Scientist: The target is a DUF2716 domain-containing protein from Clostridiaceae. All structures and binding outcomes discussed here are computed; none has been measured.
Target sequence: MLISDNAEYNAIWNKVYDKLNFKPSCEYRGHSLGGTLPFEIASSYSIYAIENMNEGQIDQMDDLIRKCLICCTSDDRKWYALDWHHSAFVFSPYNIQEQQDTWVDGERYSGGGYNAFFPSFYPDGDYYFFIDEKFENGYLGHPWRQEVWVFGSVVQNEIKKICIELGWKPIK
Starting binder, an 81-residue minibinder: SKKVLRYYRKGRAAVSNSAFMLEEANSDDEEGVEEILELIAELAEMAAGLINETEETVEDAFEAASDKAYEIFDKILEIAQ

Computed backbone of the complex, before any changes:
Amino acid sequence: MLISDNAEYNAIWNKVYDKLNFKPSCEYRGHSLGGTLPFEIASSYSIYAIENMNEGQIDQMDDLIRKCLICCTSDDRKWYALDWHHSAFVFSPYNIQEQQDTWVDGERYSGGGYNAFFPSFYPDGDYYFFIDEKFENGYLGHPWRQEVWVFGSVVQNEIKKICIELGWKPIK
Amino acid sequence: SKKVLRYYRKGRAAVSNSAFMLEEANSDDEEGVEEILELIAELAEMAAGLINETEETVEDAFEAASDKAYEIFDKILEIAQ
């Protein structure tokens, strides 16, 4: 479900910046502006390089990753799906509906209406974060580093089982 | 289509990342900043238009937006130094 309330939206993003110490950055032509370490996560976490994925792997990852989130969602817990500077959603991994075009007045950074899309598990040019509502489990897509950061012991173990199939390389 | 949607998302990201980079540059060159803001507005129009492309045309249209984003990035580097 799209989060249309600005207070709720800002509260969620404040948690991202505060609890994960999120340091956004970007890179064009080998130059980078912004932070050096993108996150500081106090709990156990893993990092995967995803730069070598092919189109077939990208096409199949949605189902594989959704199943990993389901494995750690045992108490009907909700998740946030976050598109940096754009849309935010509340969802259950059991009921991720394919998000089609949803026109929304007032794009947060474009000054006009926009199509709100459910974020992708593949970070294709923007930060896409999937975090449970208690911030205990997360799947954080970094578009510039071409990395996925995963925290939460259950989701980490499930991701580890499928990373080779997706062409991911463990970093940490 | 998934392809059109991926390029549209890349276009939106190019806009927000350009705005972020301009803010990170923290430049005192007010004239340079205003010029870059106009270019970002042009990029935003190009990015918004990507959703109306087809699978056959979206990559070429995105390439044009990408060229604009590189122009913006080069200008940001000029005023950040």
């Amino acid at each position: 479900m799209l989060i249309s309330d600005n207070a709720e939206y800002n509260a969620i993003w404040n948690k991202v910046y505060d609890k994960l110490n999120f340091k956004p950055s970007c890179e064009y032509r080998g130059h980078s502006l912004g932070g050096t370490l993108p996150f500081e996560i106090a709990s156990s976490y893993s990092i995967y390089a995803i730069e070598n994925m092919n189109e077939g792997q990208i096409d199949q990852m949605d189902d594989l990753i959704r199943k990993c989130l389901i494995c750690c969602t045992s108490d009907d817990r909700k998740w946030y799906a976050l598109d940096w500077h754009h849309s935010a959603f509340v969802f259950s991994p059991y009921n991720i509906q394919e998000q089609q075009d949803t026109w929304v007045d007032g794009e947060r950074y474009s000054g006009g209406g926009y199509n709100a899309f459910f974020p992708s598990f593949y970070p294709d040019g923007d930060y896409y974060f999937f975090i449970d509502e208690k911030f205990e489990n997360g799947y954080l897509g970094h578009p510039w580093r071409q990395e996925v950061w995963v925290f939460g012991s259950v989701v980490q173990n499930e991701i580890k089982k499928i990373c080779i199939e997706l062409g991911w390389k463990p970093i940490k | 289509s998934k392809k059109v949607l991926r390029y549209y998302r890349k276009g939106r990201a190019a806009v927000s990342n350009s705005a972020f980079m301009l803010e990170e540059a923290n430049s005192d060159d007010e004239e340079g900043v205003e010029e870059i803001l106009e270019l970002i507005a042009e990029l935003a129009e190009m990015a918004a238009g990507l959703i109306n492309e087809t699978e056959e045309t979206v990559e070429d249209a995105f390439e044009a937006a990408s060229d604009k984003a590189y122009e913006i990035f080069d200008k940001i580097l000029e005023i950040a130094q």
That starting design is the first baseline. The first candidate carries three edits in helix 1 of the binder: Y8F, R12E and F20D. Does this combination tend to improve or spoil predicted binding?

Colleague: It tends to spoil it, by prediction, so the baseline stays. There, binder Tyr8 rests on the target's Phe117, Arg12 forms a salt bridge with the target's Asp83 and lies against its His86, and Phe20 sits among the target's Pro24, Cys26 and Trp84. The candidate isn't placed confidently, so its new contacts can't be read. Two of the edits bring in acids, a plausible source of trouble, but the three arrive together and none can be singled out.

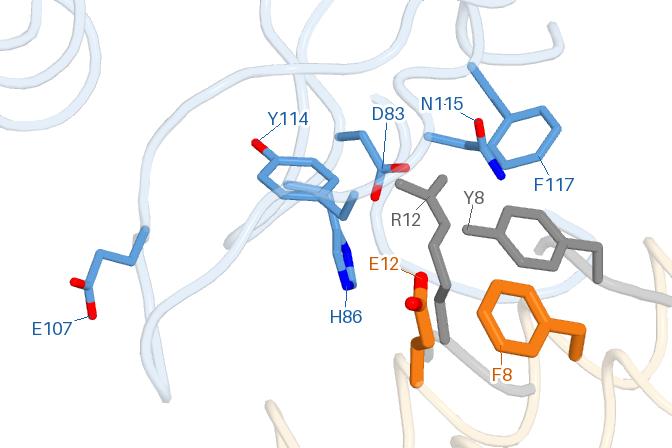
Close-up of R12E and Y8F, with the old side chains gray, the new ones orange and target residues Asp83, His86, Glu107, Tyr114, Asn115 and Phe117 blue. These views use one predicted model apiece and draw its polar contacts as dashes; only those that persist from model to model count as bonds in the text.

Scientist: Next is I51V in helix 2, a small trim of a greasy side chain. Is complex formation with the target favoured or disfavoured?

Colleague: Neither; predicted formation is about unchanged, and the edit isn't carried forward. Ile51 only grazes the target's Asn115 and Phe117, and Val51 has no lasting contact. Elsewhere, binder Lys10 gains a hydrogen bond to the backbone of the target's Asp124. Probably little changes because Ile51 contributes little to begin with.

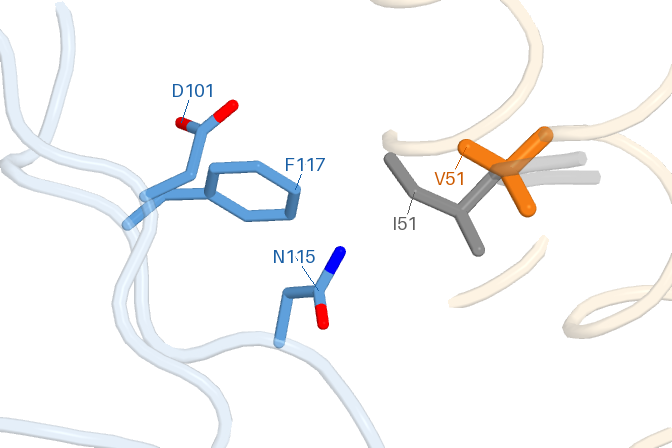
Close-up of I51V beside target residues Asp101, Asn115 and Phe117.

Scientist: Now F20E alone, in helix 1. Is the interaction likely to be reinforced?

Colleague: No, it is likely undermined, so Phe20 stays in the baseline. Phe20 lies against the target's Pro24, Cys26 and Trp84, a largely nonpolar patch. With Glu20 the model settles on no trustworthy placement. The likely reason is that a charged side chain is a poor match for that patch. Here the edit stands alone, so an acid at position 20 is enough to hurt the prediction.

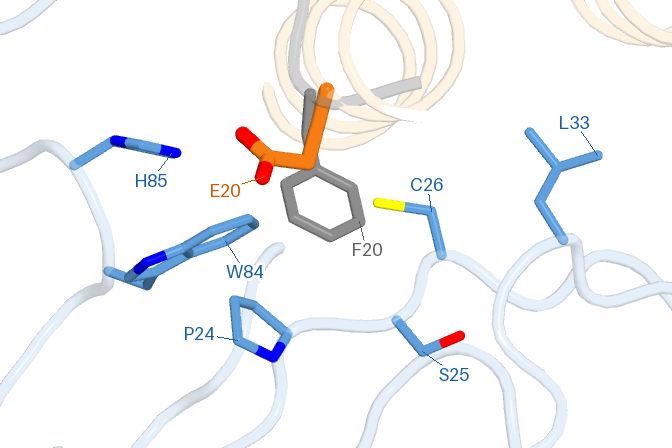
Close-up of F20E with target residues Pro24, Ser25, Cys26, Leu33, Trp84 and His85.

Scientist: R9E, also in helix 1, swaps a positive charge for a negative one. Does it tend to improve or spoil predicted binding?

Colleague: It tends to spoil it, and the baseline keeps Arg9. That arginine hydrogen-bonds to the backbone of the target's Phe118. The Glu9 version has no dependable modelled position, so what replaces the bond is unknown. One plausible cause is the negative charge itself, since this part of the target already has acids such as Asp124 and Asp126.

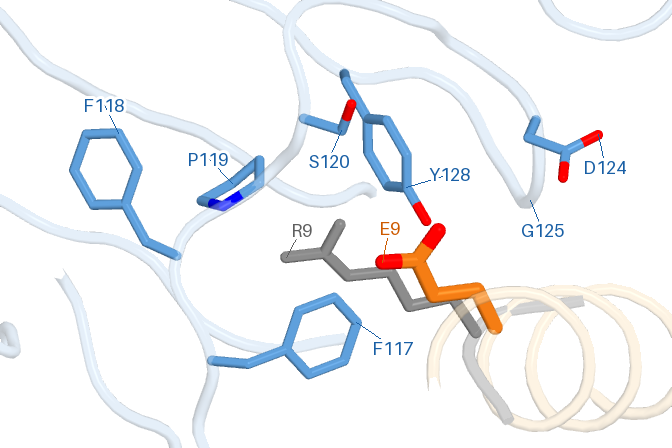
Close-up of R9E near target residues Phe117, Phe118, Pro119, Ser120, Asp124, Gly125 and Tyr128.

Scientist: The next candidate is A48P, which puts a proline into helix 2. Is complex formation favoured or disfavoured?

Colleague: Favoured, by prediction, and Pro48 joins the baseline. Neither Ala48 nor Pro48 holds a steady contact with the target in this comparison. The visible gains are in helix 1, where Tyr8 now also touches the target's Asn115 and Ser16 touches its Tyr109. Proline restricts the backbone, so an indirect effect is possible, but the contacts don't establish one.

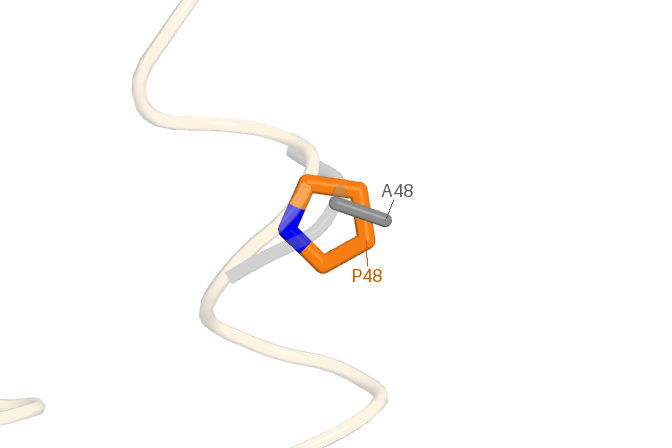
Close-up of A48P, where no target residue is close enough to be drawn.

Scientist: From that new baseline, take S18H in helix 1. Is the interaction likely to be reinforced?

Colleague: No, likely undermined, and Ser18 is kept. Ser18 has no steady contact with the target, so no lost interaction accounts for this. The His18 candidate lacks a confident pose, which leaves the cause open. Histidine is much larger than serine, and its bulk may be unwelcome here, but that is only an inference.

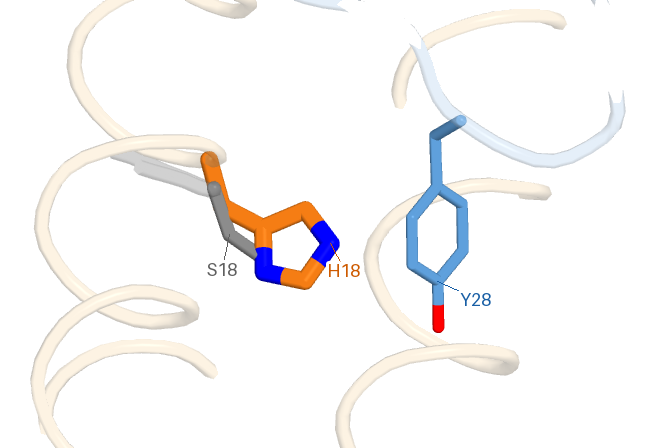
Close-up of S18H with target residue Tyr28.

Scientist: Back to position 9 with R9L, which removes the charge instead of reversing it. Does it tend to improve or spoil predicted binding?

Colleague: It seems to do neither, so the baseline keeps Arg9. The hydrogen bond to the backbone of the target's Phe118 goes, but Leu9 rests against the target's Phe117 instead. Ser16 loses its contact with the target's Tyr109, and Ile51 loses its own with Phe117. A nonpolar contact probably makes up for the lost polar one. Set beside R9E, this suggests that the acid does more harm than the loss of arginine.

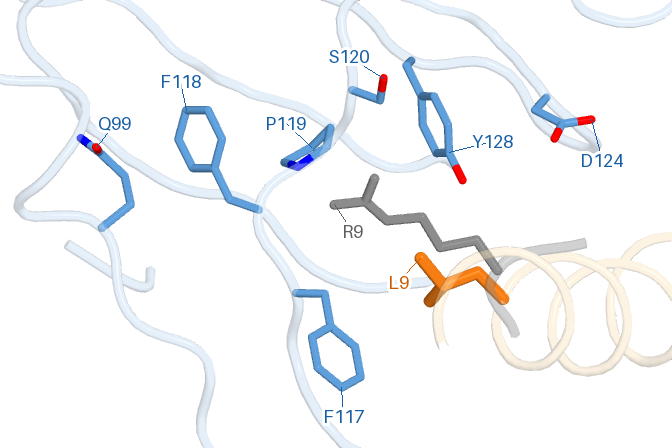
Close-up of R9L with target residues Gln99, Phe117, Phe118, Pro119, Ser120, Asp124 and Tyr128.

Scientist: Another triple: A13S and A19K in helix 1, with A80E in helix 3. Is complex formation favoured or disfavoured?

Colleague: Favoured, by prediction, and all three edits enter the baseline. Ala13 touched the target's Gly125 and Asp126; Ser13 hydrogen-bonds to Asp126. Ala19 touched the target's Tyr109; Lys19 reaches Ser110 as well. Glu80 now lies against the target's Leu33, where Ala80 had no steady contact. Arg9 also gains contact with the target's Pro119, and Asn17 a hydrogen bond to the backbone of its Gly125. The added reach and polarity probably help, but the credit can't be divided among the three.

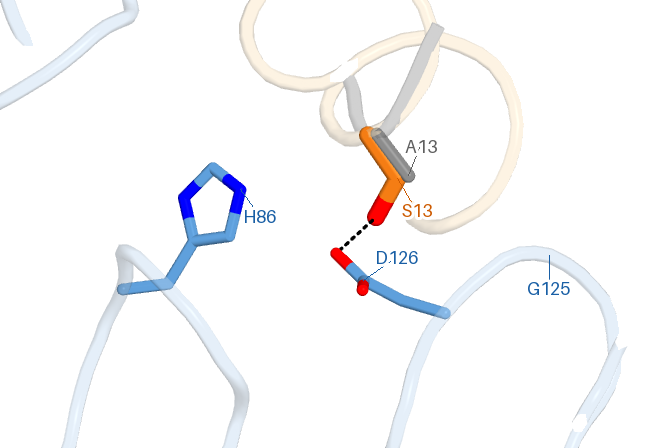
Close-up of A13S with target residues His86, Gly125 and Asp126.

Scientist: R12I, in helix 1, trades a charged side chain for a greasy one. Is the interaction likely to be reinforced?

Colleague: Yes, likely reinforced, and Ile12 joins the baseline. This happens despite real losses: Arg12 had a salt bridge with the target's Asp83, a hydrogen bond to the backbone of its Asn115, and contact with its His86 and Tyr114. Ile12 keeps His86 and adds Tyr109, which the binder's Val15 now touches too. A nonpolar side chain probably suits these aromatic neighbours better than a charged one.

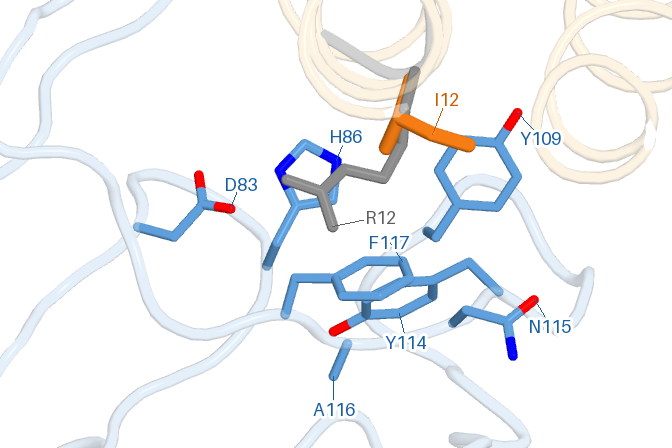
Close-up of R12I with target residues Asp83, His86, Tyr109, Tyr114, Asn115, Ala116 and Phe117.

Scientist: Y8Q, in helix 1, replaces an aromatic ring with a polar chain. Does it tend to improve or spoil predicted binding?

Colleague: It tends to spoil it, so Tyr8 stays. In the baseline, Tyr8 hydrogen-bonds to the backbone of the target's Asn115 and lies against both Asn115 and Phe117. Gln8 only brushes Asn115. Arg9 picks up contact with Phe117, while Ile51 loses its own. Glutamine is polar but has no ring, so it probably can't replace the contact with Phe117.

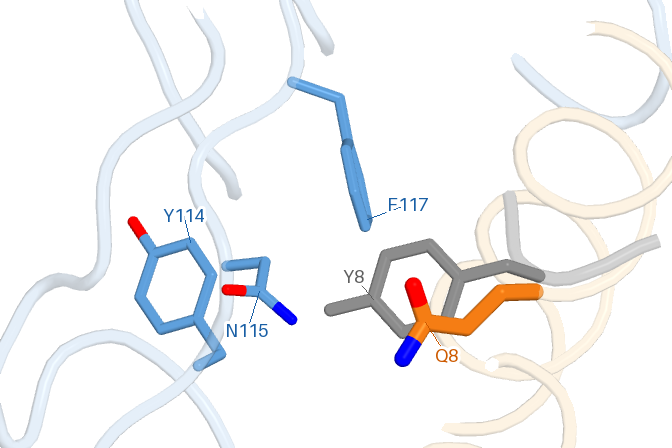
Close-up of Y8Q with target residues Tyr114, Asn115 and Phe117.

Scientist: Y70N makes a similar swap, aromatic to polar, but in helix 3. Is complex formation favoured or disfavoured?

Colleague: Neither; predicted formation is about the same, and Tyr70 remains. Tyr70 lies against the target's Tyr28. Asn70 still touches Tyr28 and adds a hydrogen bond to it. That new polar contact probably offsets the lost ring, so this position looks more tolerant than position 8.

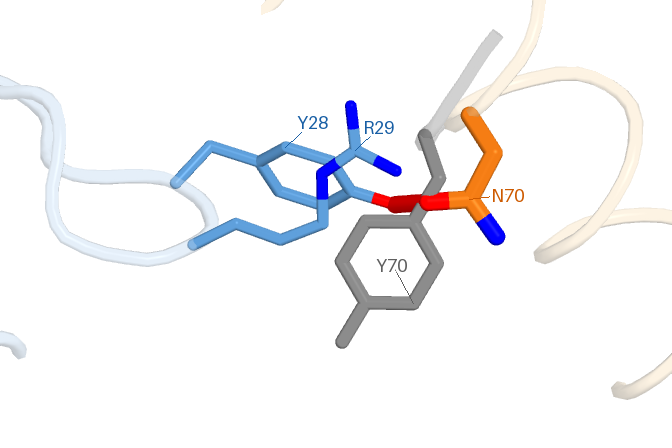
Close-up of Y70N with target residues Tyr28 and Arg29.

Scientist: I76W, also in helix 3, puts in a much bigger side chain. Is the interaction likely to be reinforced?

Colleague: No, it is likely undermined, and by a large margin, so Ile76 stays. Ile76 just grazes the target's Leu33, whereas Trp76 packs firmly against it. The costs appear in helix 1: Arg6 loses a salt bridge with the target's Asp124, Phe20 its contact with Gly34, and Met21 its contact with Cys26. Lys19 gains a hydrogen bond to the target's Ser110. The tryptophan's bulk probably disturbs better contacts nearby, so a local gain comes at a net loss.

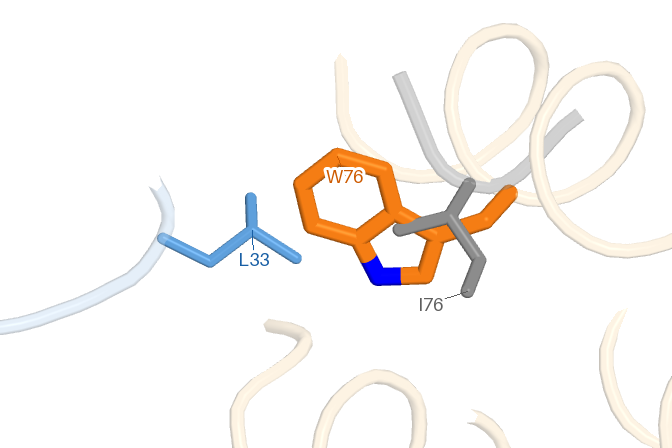
Close-up of I76W with target residue Leu33.

Scientist: K2V is near the start of helix 1. Does it tend to improve or spoil predicted binding?

Colleague: It seems to do neither, and the baseline keeps Lys2. Lys2 hydrogen-bonds to the backbone of the target's Asp59, while Val2 has no steady contact. Losing that bond costs little in the prediction, so it probably contributes only weakly.

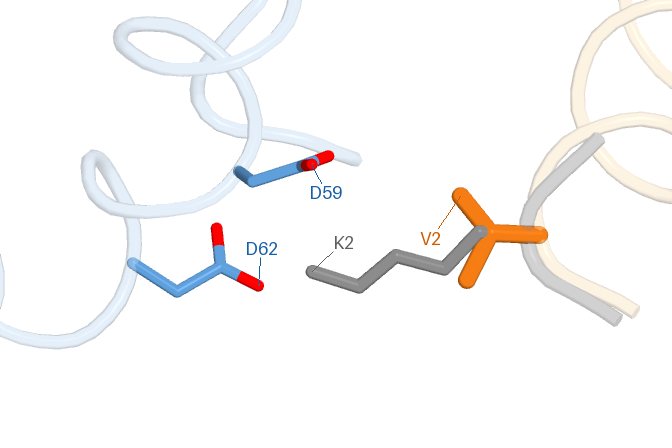
Close-up of K2V with target residues Asp59 and Asp62.

Scientist: Three edits together again: I12D and N17Y in helix 1, plus P48A, which reverses an earlier change in helix 2. Is complex formation favoured or disfavoured?

Colleague: Strongly disfavoured, by prediction, and none of the three is kept. In the baseline, Ile12 lies against the target's His86 and Tyr109, and Pro48 now touches Tyr109 too. Asn17 sits by the target's Cys26 and Trp144 and hydrogen-bonds to the backbone of Gly125. The candidate has no reliable pose. An acid in place of Ile12 probably fits its aromatic surroundings badly, but the separate contributions can't be told apart.

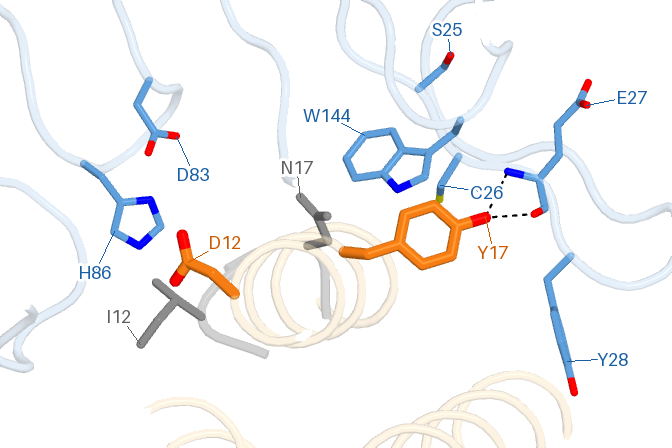
Close-up of N17Y and I12D with target residues Ser25, Cys26, Glu27, Tyr28, Asp83, His86 and Trp144.

Scientist: The next candidate combines Y8L and V15T in helix 1 with F73E in helix 3. Is the interaction likely to be reinforced?

Colleague: No, likely undermined, again by a large margin, so the baseline is unchanged. Tyr8 has its contacts with the target's Asn115 and Phe117, Val15 touches Tyr109, and Phe73 lies against Tyr28. No confident arrangement emerges for the candidate. All three edits give up ring or nonpolar surface, and F73E adds a charge as well. That probably matters, though the blame can't be assigned to any one of them.

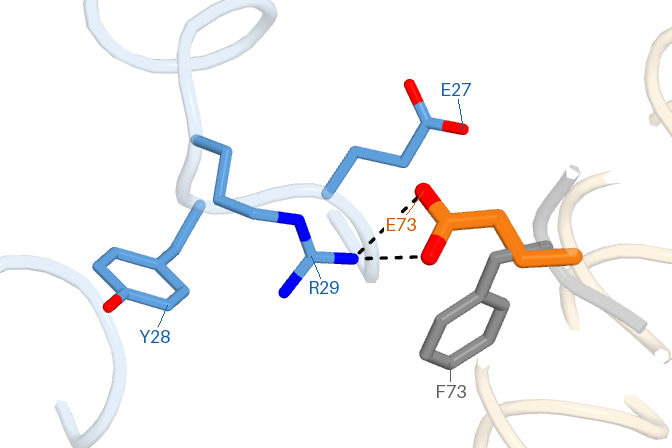
Close-up of F73E with target residues Glu27, Tyr28 and Arg29.

Scientist: Y8R then tests position 8 alone, with a long positive side chain. Does it tend to improve or spoil predicted binding?

Colleague: It tends to spoil it, so Tyr8 stays. Arg8 barely meets the target's Phe117 and loses both the contact with Asn115 and the hydrogen bond to its backbone. There are gains elsewhere: Lys2 forms a salt bridge with the target's Asp62, Arg9 touches Phe117, and Lys19 touches Tyr109, though Val15 lets go of Tyr109. They don't make up the difference. As with Y8Q, the missing aromatic ring is the likely reason.

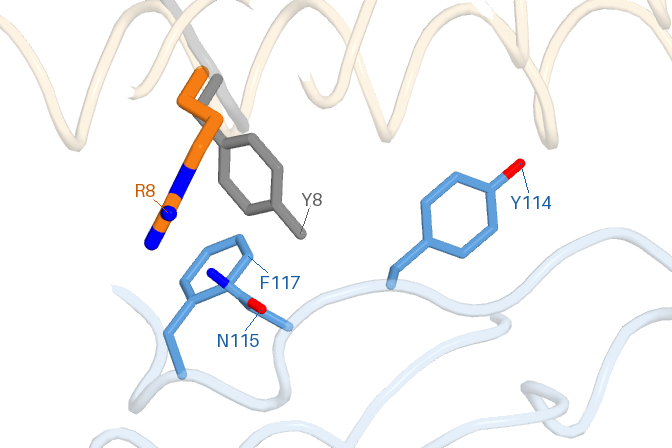
Close-up of Y8R with target residues Tyr114, Asn115 and Phe117.

Scientist: Now L5I, S13Q and F20N, all in helix 1. Is complex formation favoured or disfavoured?

Colleague: Strongly disfavoured, by prediction, and all three are dropped. Leu5 lies against the target's Phe117, Ser13 hydrogen-bonds to its Asp126, and Phe20 nestles among Pro24, Ser25, Cys26, Gly34 and Trp84. The candidate's own contacts can't be read with confidence. Asparagine is a small polar stand-in for a phenylalanine in nonpolar surroundings, so F20N may well contribute, but this combination can't prove it.

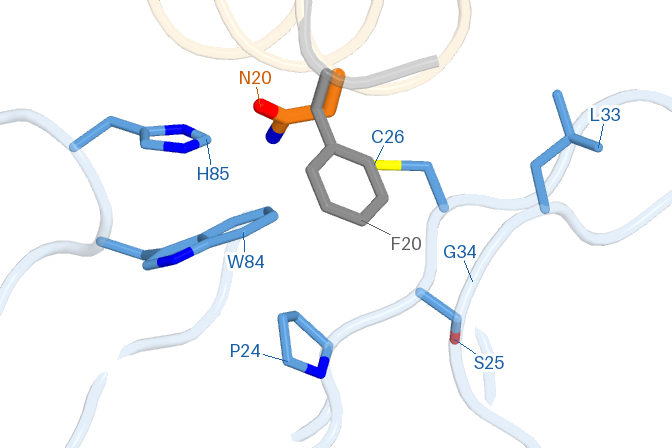
Close-up of F20N, laid onto the earlier design's pose, with target residues Pro24, Ser25, Cys26, Leu33, Gly34, Trp84 and His85.

Scientist: S16L, in helix 1, enlarges a small polar residue. Is the interaction likely to be reinforced?

Colleague: No, it is likely undermined, and badly, so Ser16 is kept. Ser16 and Leu16 both touch the target's His85. Arg9 gains contact with Phe117 and Ile51 loses it, which hardly explains so large a drop. Leucine's extra bulk may be poorly accommodated, but the contacts don't show how.

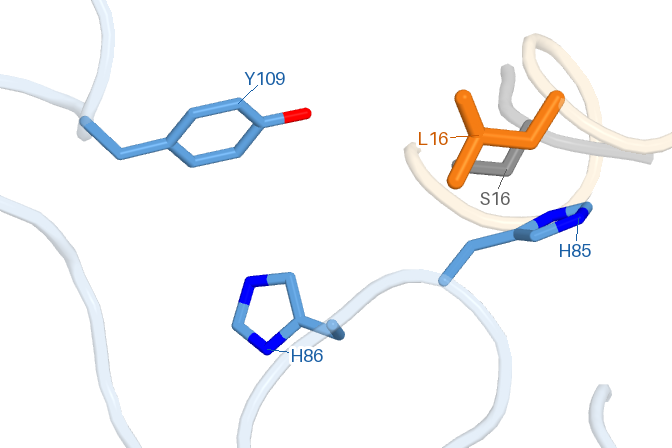
Close-up of S16L with target residues His85, His86 and Tyr109.

Scientist: Which design is the overall best, then, and how does it differ from the start?

Colleague: It is the baseline that has stood since R12I. It carries five edits, R12I, A13S, A19K, A48P and A80E, and is predicted to be far better than the starting design, with a confidently modelled interface.
Final binder sequence: SKKVLRYYRKGISAVSNSKFMLEEANSDDEEGVEEILELIAELAEMAPGLINETEETVEDAFEAASDKAYEIFDKILEIEQ

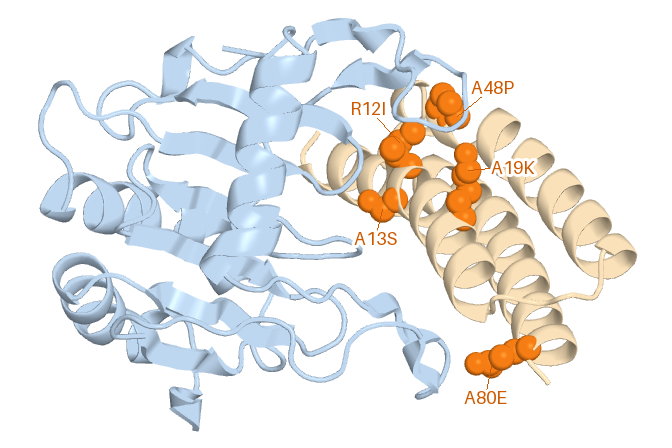
The whole final complex, with the target pale blue, the binder pale orange and the side chains that differ from the start shown as orange spheres.

Scientist: What does this target want from a binder?

Colleague: The predictions favor a helix 1 that carries most of the interface, with nonpolar and aromatic side chains at its centre. Position 20 calls for a large nonpolar group such as phenylalanine against the target's Pro24, Cys26 and Trp84; glutamate alone spoils it. Position 8 favors tyrosine, which pairs a ring with a hydrogen bond near Asn115 and Phe117; glutamine and arginine each fall short. Position 12 prefers isoleucine to arginine, beside His86 and Tyr109.

Around that core, polar groups have a place. Ser13 meets Asp126, Asn17 reaches the backbone of Gly125, and Arg6 and Lys10 pair with the target's acids. Ser13 arrived with Lys19 and Glu80, so its own share is unknown. Pro48 helps in the prediction, for reasons the contacts leave unclear.

Some positions are forgiving: K2V, R9L, I51V and Y70N each change little. What to avoid is an acid at position 9 or 20, and added bulk at 16, 18 or 76, where leucine, histidine and tryptophan respectively are all predicted to hurt. Leu5, Val15 and Phe73 also touch the target and are sensibly left alone, but they were changed only in combinations, so their individual importance remains open.